# Mutating an antibody Fv against a BolA family regulator

The starting design is an antibody Fv of 223 residues, and modelling finds no reliable way to seat it on its target, a BolA family transcriptional regulator from Gammaproteobacteria. All structures and outcomes here are computed rather than measured.

Target sequence: MLSETVKRRIQEALPDAAITIKGEGCSLEALVISEAFAGKSRIQQHRMVMERVKDLIASGELHALSVTTYTPEDWAGRGRE

Starting design: VH: QVQLQESGPGLVKPSETLSLTCTVSGFSISFDDLHWVRQAPGKGLEWLGVILDISKADYNTPFTSRLTISVDTSKNQFSLKLSSVTAADTAVYYCAREPDDGNDHWGQGTLVTVSS VL: EIVLTQSPDFQSVTPKEKVTITCRASQSVRNDLHWYQQKPDQSPKLLIKHASELVSGIPSRFSGSGSGTDFTLTINSLEAEDAATYYCQQDRGSPITFGQGTKLEIK

Here is the predicted structure of the unmutated complex.
């Protein structure tokens, strides 16, 4: 429910993204892989994601969101942690 | 009305940990909006880092091993801990909010002196 | 890391003259370049955001221009209260960086 809403909002802004949402209830973790992050700082990448859910955080529906961002190239190159 | 105010000890001994708190009022904390910036006496501005989310921060490269930035949303507080300080860490420390409405907000700054 | 280089480092100016300060980025920051004013013993104050967008409440004698790597802050008719240090700042690349500053003094 909430994870589906979070994923949908991110996907609408980043149609090409591969998005994985984990977590229970209102505290979620998002892995977002998108070419749209190329050439952008980690701060800009994070802002692109958080802007989609800022109202959910402000209202208290979403208590916490932890975001990890990659380009597809950077993701492929990270094979393991 | 949005306000930010730094607090913490003004004197820290070398090798110890510098610890500051920024108290925020007039808005609920947004994780990607809060930065720490410092300025050594007579020098320019140096960005230290930003909160990315509840569990992650982004830090300026020289500080990645000794700087921790954290937030307590229930207290509207934004904190900095800098370990293993030296005289080179003497500076005015500012907390700042990146504007979401086109205006910036900075605390008044607090001078921290690192001295034996 | 994106280095911002301001010019000049220091300028002594007469009131009512036009002042131009430049900022050059080591790589493109598009329009993610902002200008701050800092008076002695005060916090920095945002003047211009996104290269050319004047912040609400800032006098219209301030303007900004440029994109990519070359940027300019202009004060069209300097007033005594404009004596300060000016910084450009980019947030396109991490880490966020500031220029080294340009100090303006009144003759």

Binder residues carry H: for the heavy chain or L: for the light chain, and unprefixed residues belong to the target. Numbering is sequential along each chain. Each round mutates the working design, the best one so far.

## Round 1: H:D33Q

H:D33Q gives a stronger predicted binder and becomes the working design. The Fv now takes a defined pose, with H:Gln33 in CDR-H1 hydrogen-bonding to the backbone of Ile43 in a target helix. An amide can donate a hydrogen bond where aspartate cannot, which may explain the gain.

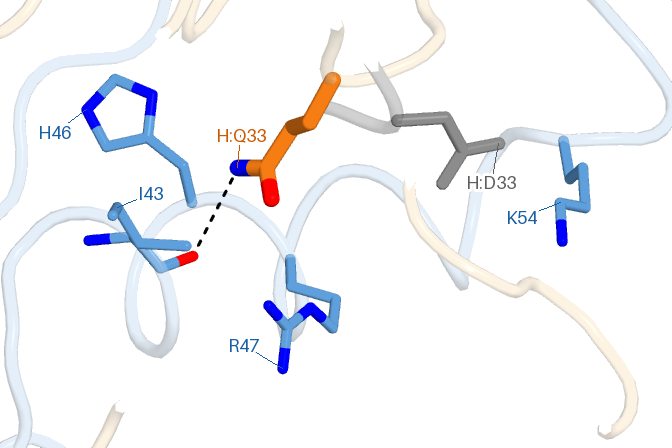
H:D33Q, with the old side chain gray, the new one orange, and target Ile43, His46, Arg47 and Lys54 blue. Only one of the repeated predictions is pictured each time, with dashes for its possible hydrogen bonds; the description keeps to bonds found in a majority of the models.

## Round 2: H:E98Y

With H:E98Y, the complex is predicted to form about as readily, so the working design stays. H:Glu98 in CDR-H3 lies against Arg47 and forms a salt bridge with it, whereas tyrosine only grazes it. New CDR-H2 contacts with His46 may offset this and other losses at Val67 and Lys54.

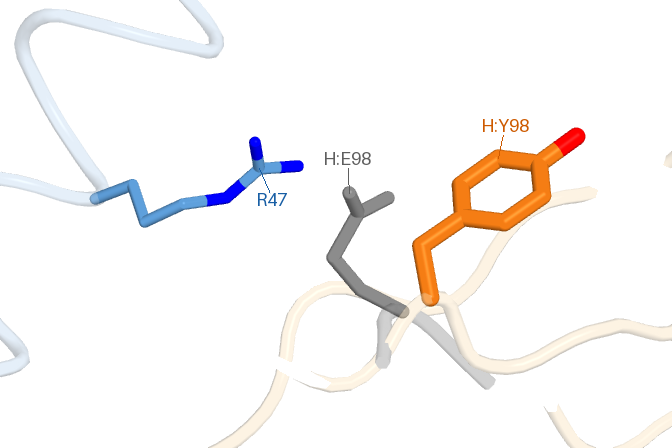
H:E98Y beside target Arg47.

## Round 3: H:E98L

H:E98L has essentially no effect on predicted binding and is not kept. Leucine also gives up the Arg47 salt bridge, while H:Asp100 leaves Lys54 to rest against Arg47. Two uncharged replacements now suggest that the bridge from H:Glu98 is dispensable.

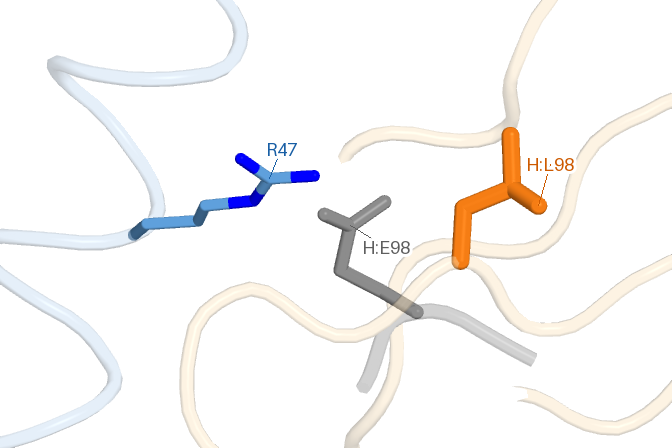
H:E98L beside target Arg47.

## Round 4: H:F31A

H:F31A enhances predicted affinity and is carried forward. In CDR-H1, H:Phe31 contacts Met50, Ile57 and the stretch from Leu62 to Leu65, while alanine retains only Ile57. H:Asp32 takes over the Lys54 salt bridge from H:Asp100, and H:Lys56 loses its bond to Thr68. Removing the ring may let the loop settle better despite the lost packing.

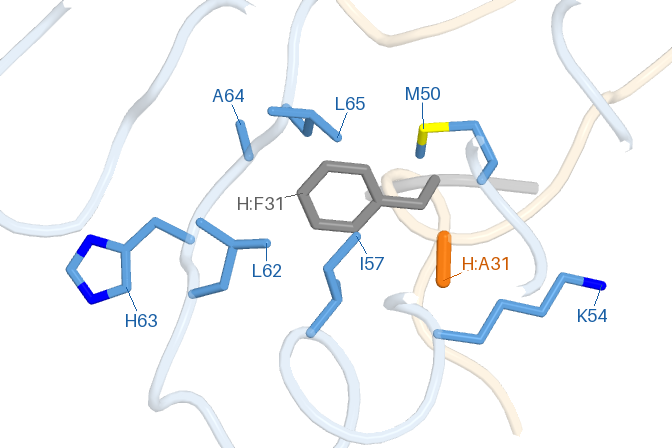
H:F31A among target Met50, Lys54, Ile57 and Leu62 to Leu65.

## Round 5: H:S28Y + L:D32S + L:R92T

These mutations yield a looser predicted binder and are dropped. H:Tyr28 gains packing against Ile57, and L:Ser32 preserves the hydrogen bond to Gln44. In CDR-L3, however, threonine loses arginine's bonds to the backbones of Gly39 and Ser41. That is a plausible cost, though it is not isolated.

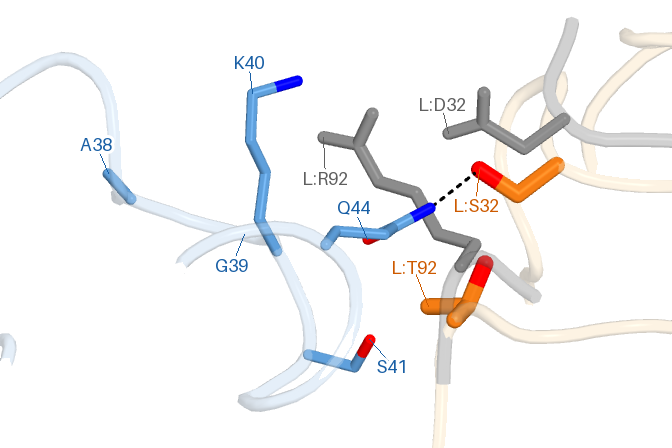
L:R92T and L:D32S near target Gly39, Lys40, Ser41 and Gln44.

## Round 6: H:D53K + H:D58E + H:D100E

This variant is predicted to be a far weaker binder and is discarded. No reliable pose remains. H:Asp58 and H:Asp100 only skim the target in the working design, but H:Asp53 in CDR-H2 hydrogen-bonds to His46 and the Val67 backbone and lies against Ser66. Reversing its charge is the likeliest cause.

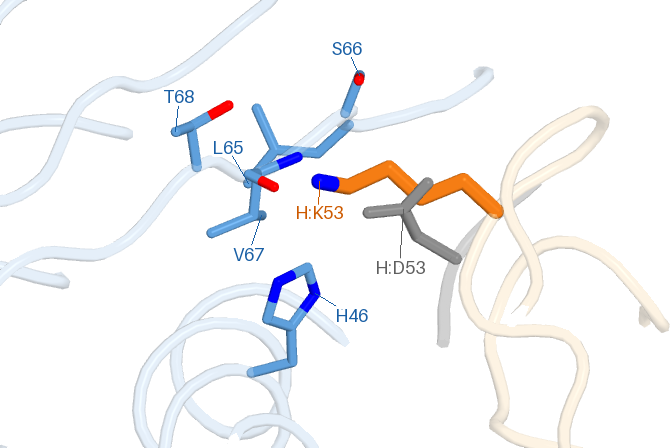
H:D53K laid onto the earlier design's pose, near target His46, Ser66 and Val67.

## Round 7: L:D91L

With L:D91L, the complex is expected to form less readily, so aspartate stays. This CDR-L3 position keeps its backbone bond to Gln44 but loses the one to Ser41, along with its Arg47 salt bridge. An acid appears to matter more here than at H:Glu98, although both pair with the same arginine.

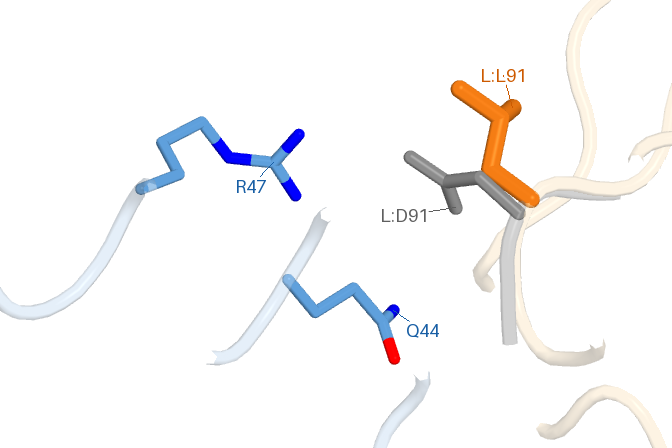
L:D91L beside target Gln44 and Arg47.

## Round 8: L:I96E

L:I96E weakens predicted binding and is set aside. Either side chain in this CDR-L3 position touches Ile43, but glutamate probably pays a price for holding a charge against a nonpolar surface. L:Asp91 also loses its backbone bond to Ser41.

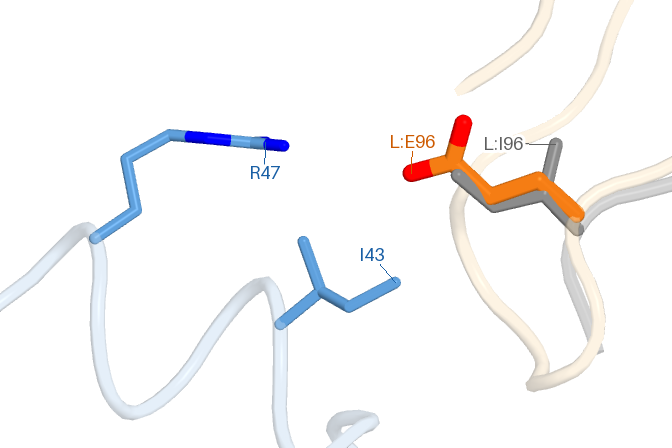
L:I96E beside target Ile43 and Arg47.

## Round 9: H:S30A + H:K56N + L:R92S

Together these substitutions enhance predicted affinity, and all enter the working design. H:Ala30 gives up a bond to the His63 backbone. H:Asn56 trades lysine's Ser66 bond for packing against His46 and still bonds to the Val67 backbone.

L:Ser92 keeps the backbone pairing with Ser41 while removing a positive charge near Lys40, and L:Arg30 takes over the bond to Gly39. Less repulsion there and a closer CDR-H2 fit may outweigh H:Arg97 approaching the like-charged Lys54, but no single mutation can be credited.

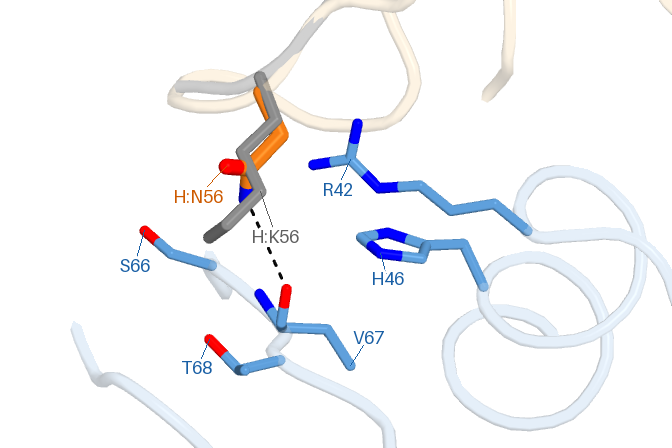
H:K56N among target Arg42, His46, Ser66, Val67 and Thr68.

## Round 10: H:A30D + H:D53N + L:G93A

This set yields a much looser binder in the model and is rejected. H:Asp30 and L:Ala93 remain marginal contacts. H:Asn53 holds His46 but loses Ser66 and Val67, while H:Asn56 slips from His46 and L:Arg30 from Gly39. Even a close mimic of H:Asp53 may be inadequate, though the other mutations could contribute.

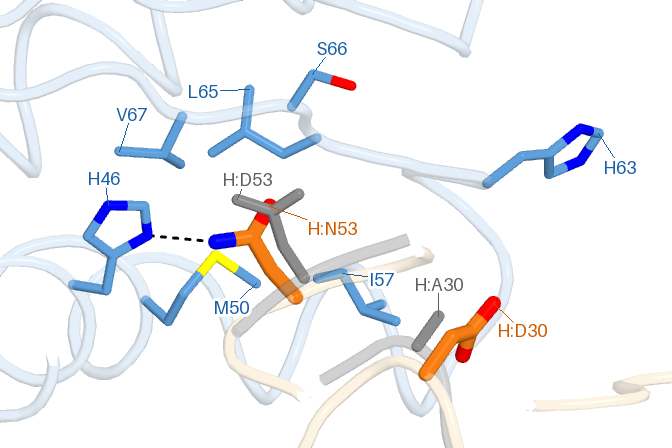
H:D53N and H:A30D near target His46, Met50, Ile57, His63, Ser66 and Val67.

## Round 11: H:D101E

The H:D101E variant is predicted to be about as effective a binder and is not adopted. Neither acid makes lasting contact with the target from this CDR-H3 position, so the extra length apparently has nothing to act on.

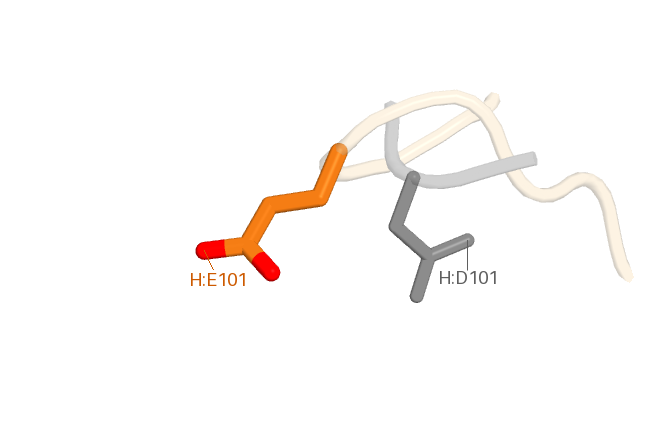
H:D101E, with no target residue close enough to draw.

## Round 12: H:D53L + H:A57Q + L:S92Y

With these mutations, the complex is predicted to form far less readily, and none is kept. The Fv can no longer be placed with confidence. In the working design, H:Asp53 bonds through to His46 and Val67, while H:Ala57 and L:Ser92 use their backbones to hold Arg42 and Ser41. Lost polarity, added bulk or both could be responsible.

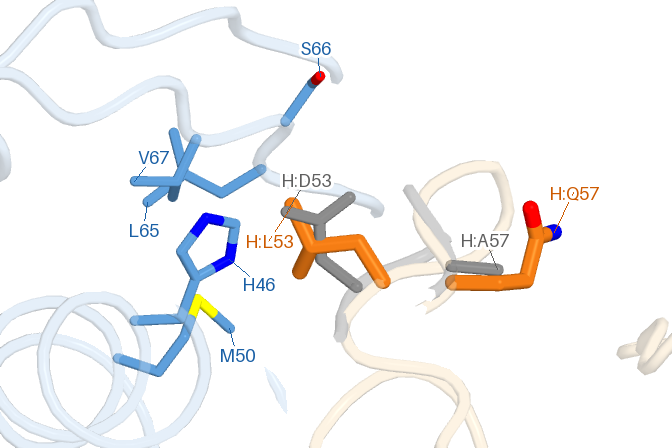
H:D53L and H:A57Q near target His46, Met50 and Leu65 to Val67.

## Round 13: H:N56V

H:N56V greatly weakens modelled binding, so asparagine stays. Valine merely brushes Arg42, abandoning both His46 and the Val67 backbone. Lysine and asparagine each bond to that backbone, which suggests that this position needs a hydrogen-bond donor.

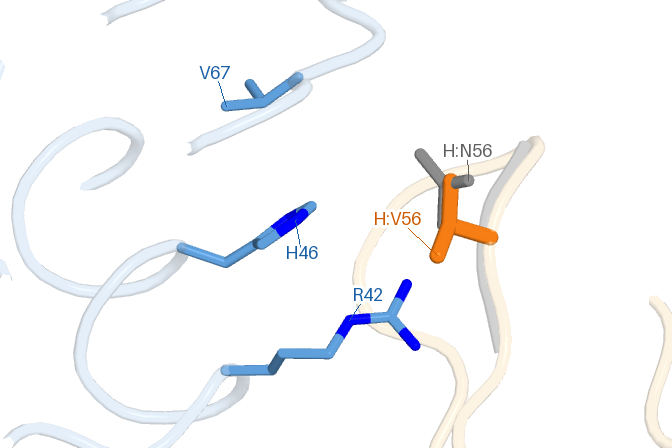
H:N56V beside target Arg42, His46 and Val67.

## Round 14: H:L52D + H:I54Q + L:I96V

These substitutions sharply reduce predicted affinity and are discarded. H:Asp52 and H:Gln54 both gain hydrogen bonds to His46, and the glutamine also reaches Val67. But their predecessors' packing against Arg42 and Ala64 disappears, and the shorter L:Val96 lets go of Ile43. The pose shifts, and H:Asp53 loses Ser66 and Val67. The new bonds seem a poor trade for the original nonpolar fit.

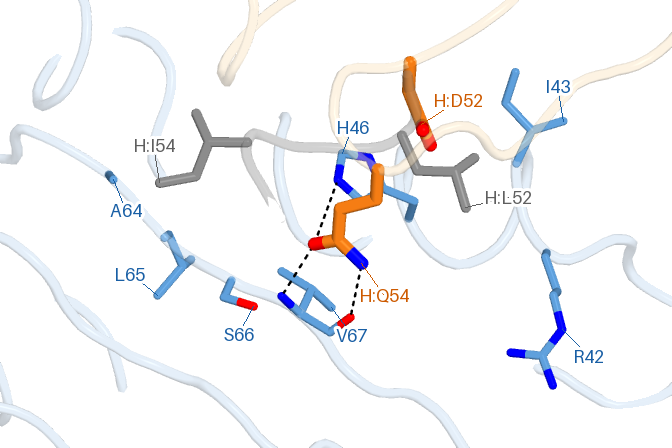
H:L52D and H:I54Q among target Arg42, Ile43, His46 and Ala64 to Val67.

## Round 15: H:S28Y + H:Q33D + L:R30Q

This combination yields a looser predicted binder and is dropped. H:Tyr28 rests against Ile57 and Ala58, and H:Asp33 forms a salt bridge with Arg47. The bonds from H:Gln33 to the Ile43 backbone and from L:Arg30 to the Gly39 backbone vanish, and they may be worth more than the gains.

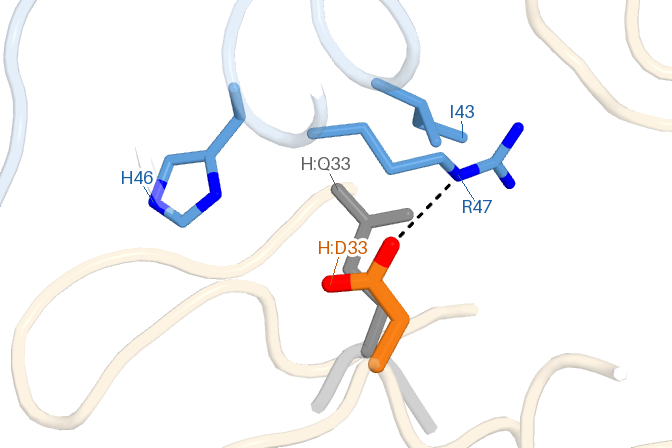
H:Q33D beside target Ile43, His46 and Arg47.

## Round 16: H:Q33G + H:I54P + L:R30S

This variant is a weaker binder in the model, leaving the working design unchanged. The same bonds to Ile43 and Gly39 go, and H:Pro54 loses isoleucine's contact with Ala64. Proline may also distort CDR-H2, since H:Leu52 leaves Arg42 and H:Asn56 leaves His46.

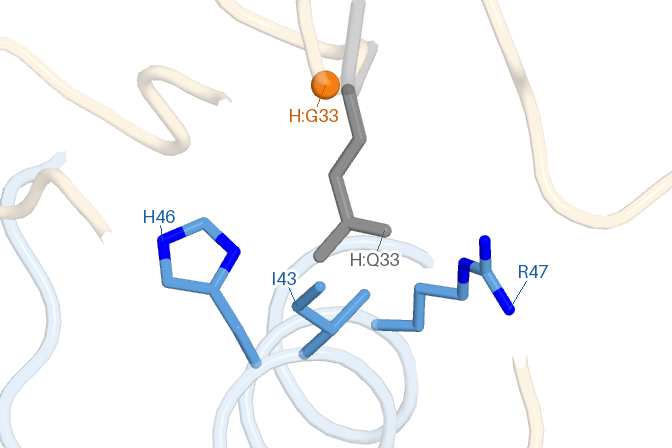
H:Q33G beside target Ile43, His46 and Arg47.

## Round 17: H:I54V + L:D32G + L:S92N

With this set, the complex is expected to form less readily, so it is not retained. H:Val54 still meets Ala64, but L:Gly32 loses the CDR-L1 bond to Gln44, and L:Asn92 loses the backbone pairing with Ser41. These light-chain losses are plausible causes, as is H:Asn56 parting from His46.

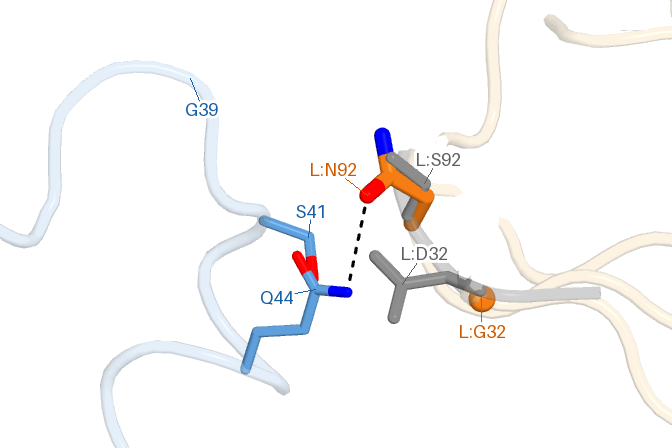
L:S92N and L:D32G near target Gly39, Ser41 and Gln44.

## Round 18: H:D53L

H:D53L severely weakens predicted binding and is rejected. On its own, it leaves the Fv without a reliable pose. Leucine is similar in shape to aspartate but cannot supply its hydrogen bonds to His46 and Val67, which points to those bonds as an anchor.

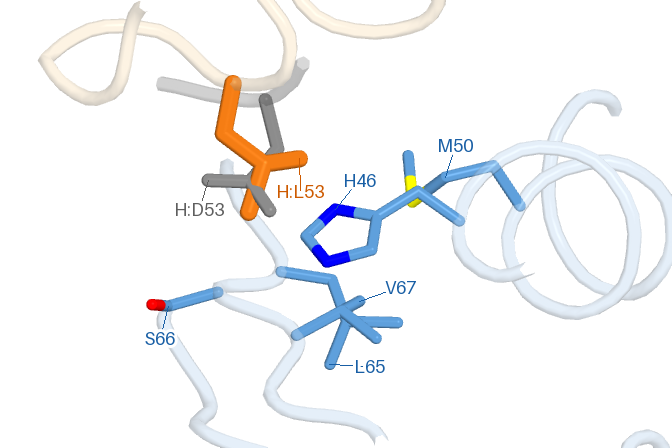
H:D53L near target His46, Met50 and Leu65 to Val67.

## The final design

The best design comes from round 9 and carries H:S30A + H:F31A + H:D33Q + H:K56N + L:R92S. It is predicted to bind far better than the start, with moderate confidence in the modelled interface.

Final sequence: VH: QVQLQESGPGLVKPSETLSLTCTVSGFSIAADQLHWVRQAPGKGLEWLGVILDISNADYNTPFTSRLTISVDTSKNQFSLKLSSVTAADTAVYYCAREPDDGNDHWGQGTLVTVSS VL: EIVLTQSPDFQSVTPKEKVTITCRASQSVRNDLHWYQQKPDQSPKLLIKHASELVSGIPSRFSGSGSGTDFTLTINSLEAEDAATYYCQQDSGSPITFGQGTKLEIK

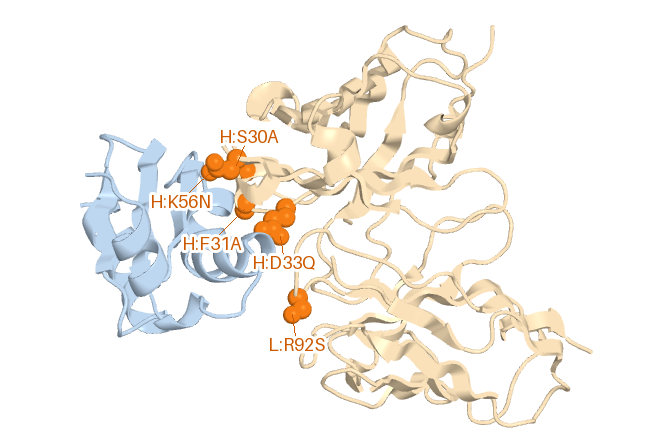
The final complex, with the target pale blue, the binder pale orange and side chains that differ from the start as orange spheres.

## What this target wants from a binder

The predictions favor polar CDR-H2 side chains that link target His46 to the strand backbone at Val67. H:Asp53 and a donor such as H:Asn56 do this, and a nonpolar replacement at either is very costly. Around Ile43 they favor nonpolar packing, supplied by H:Trp47, H:Val50, H:Leu52 and L:Ile96, with H:Gln33 bonding to the target backbone.

In the light chain, they favor an acid at L:Asp91 for Arg47, a polar partner for Gln44 such as L:Asp32, and a residue such as L:Ser92 that preserves backbone pairing with Ser41. Beside Ile57, the small H:Ala31 fares better than phenylalanine, while H:Glu98 and H:Asp101 tolerate the changes tried.

The predictions argue against replacing the packing around Ile43 with charge, and against adding contacts at the expense of established hydrogen bonds to the target's backbone.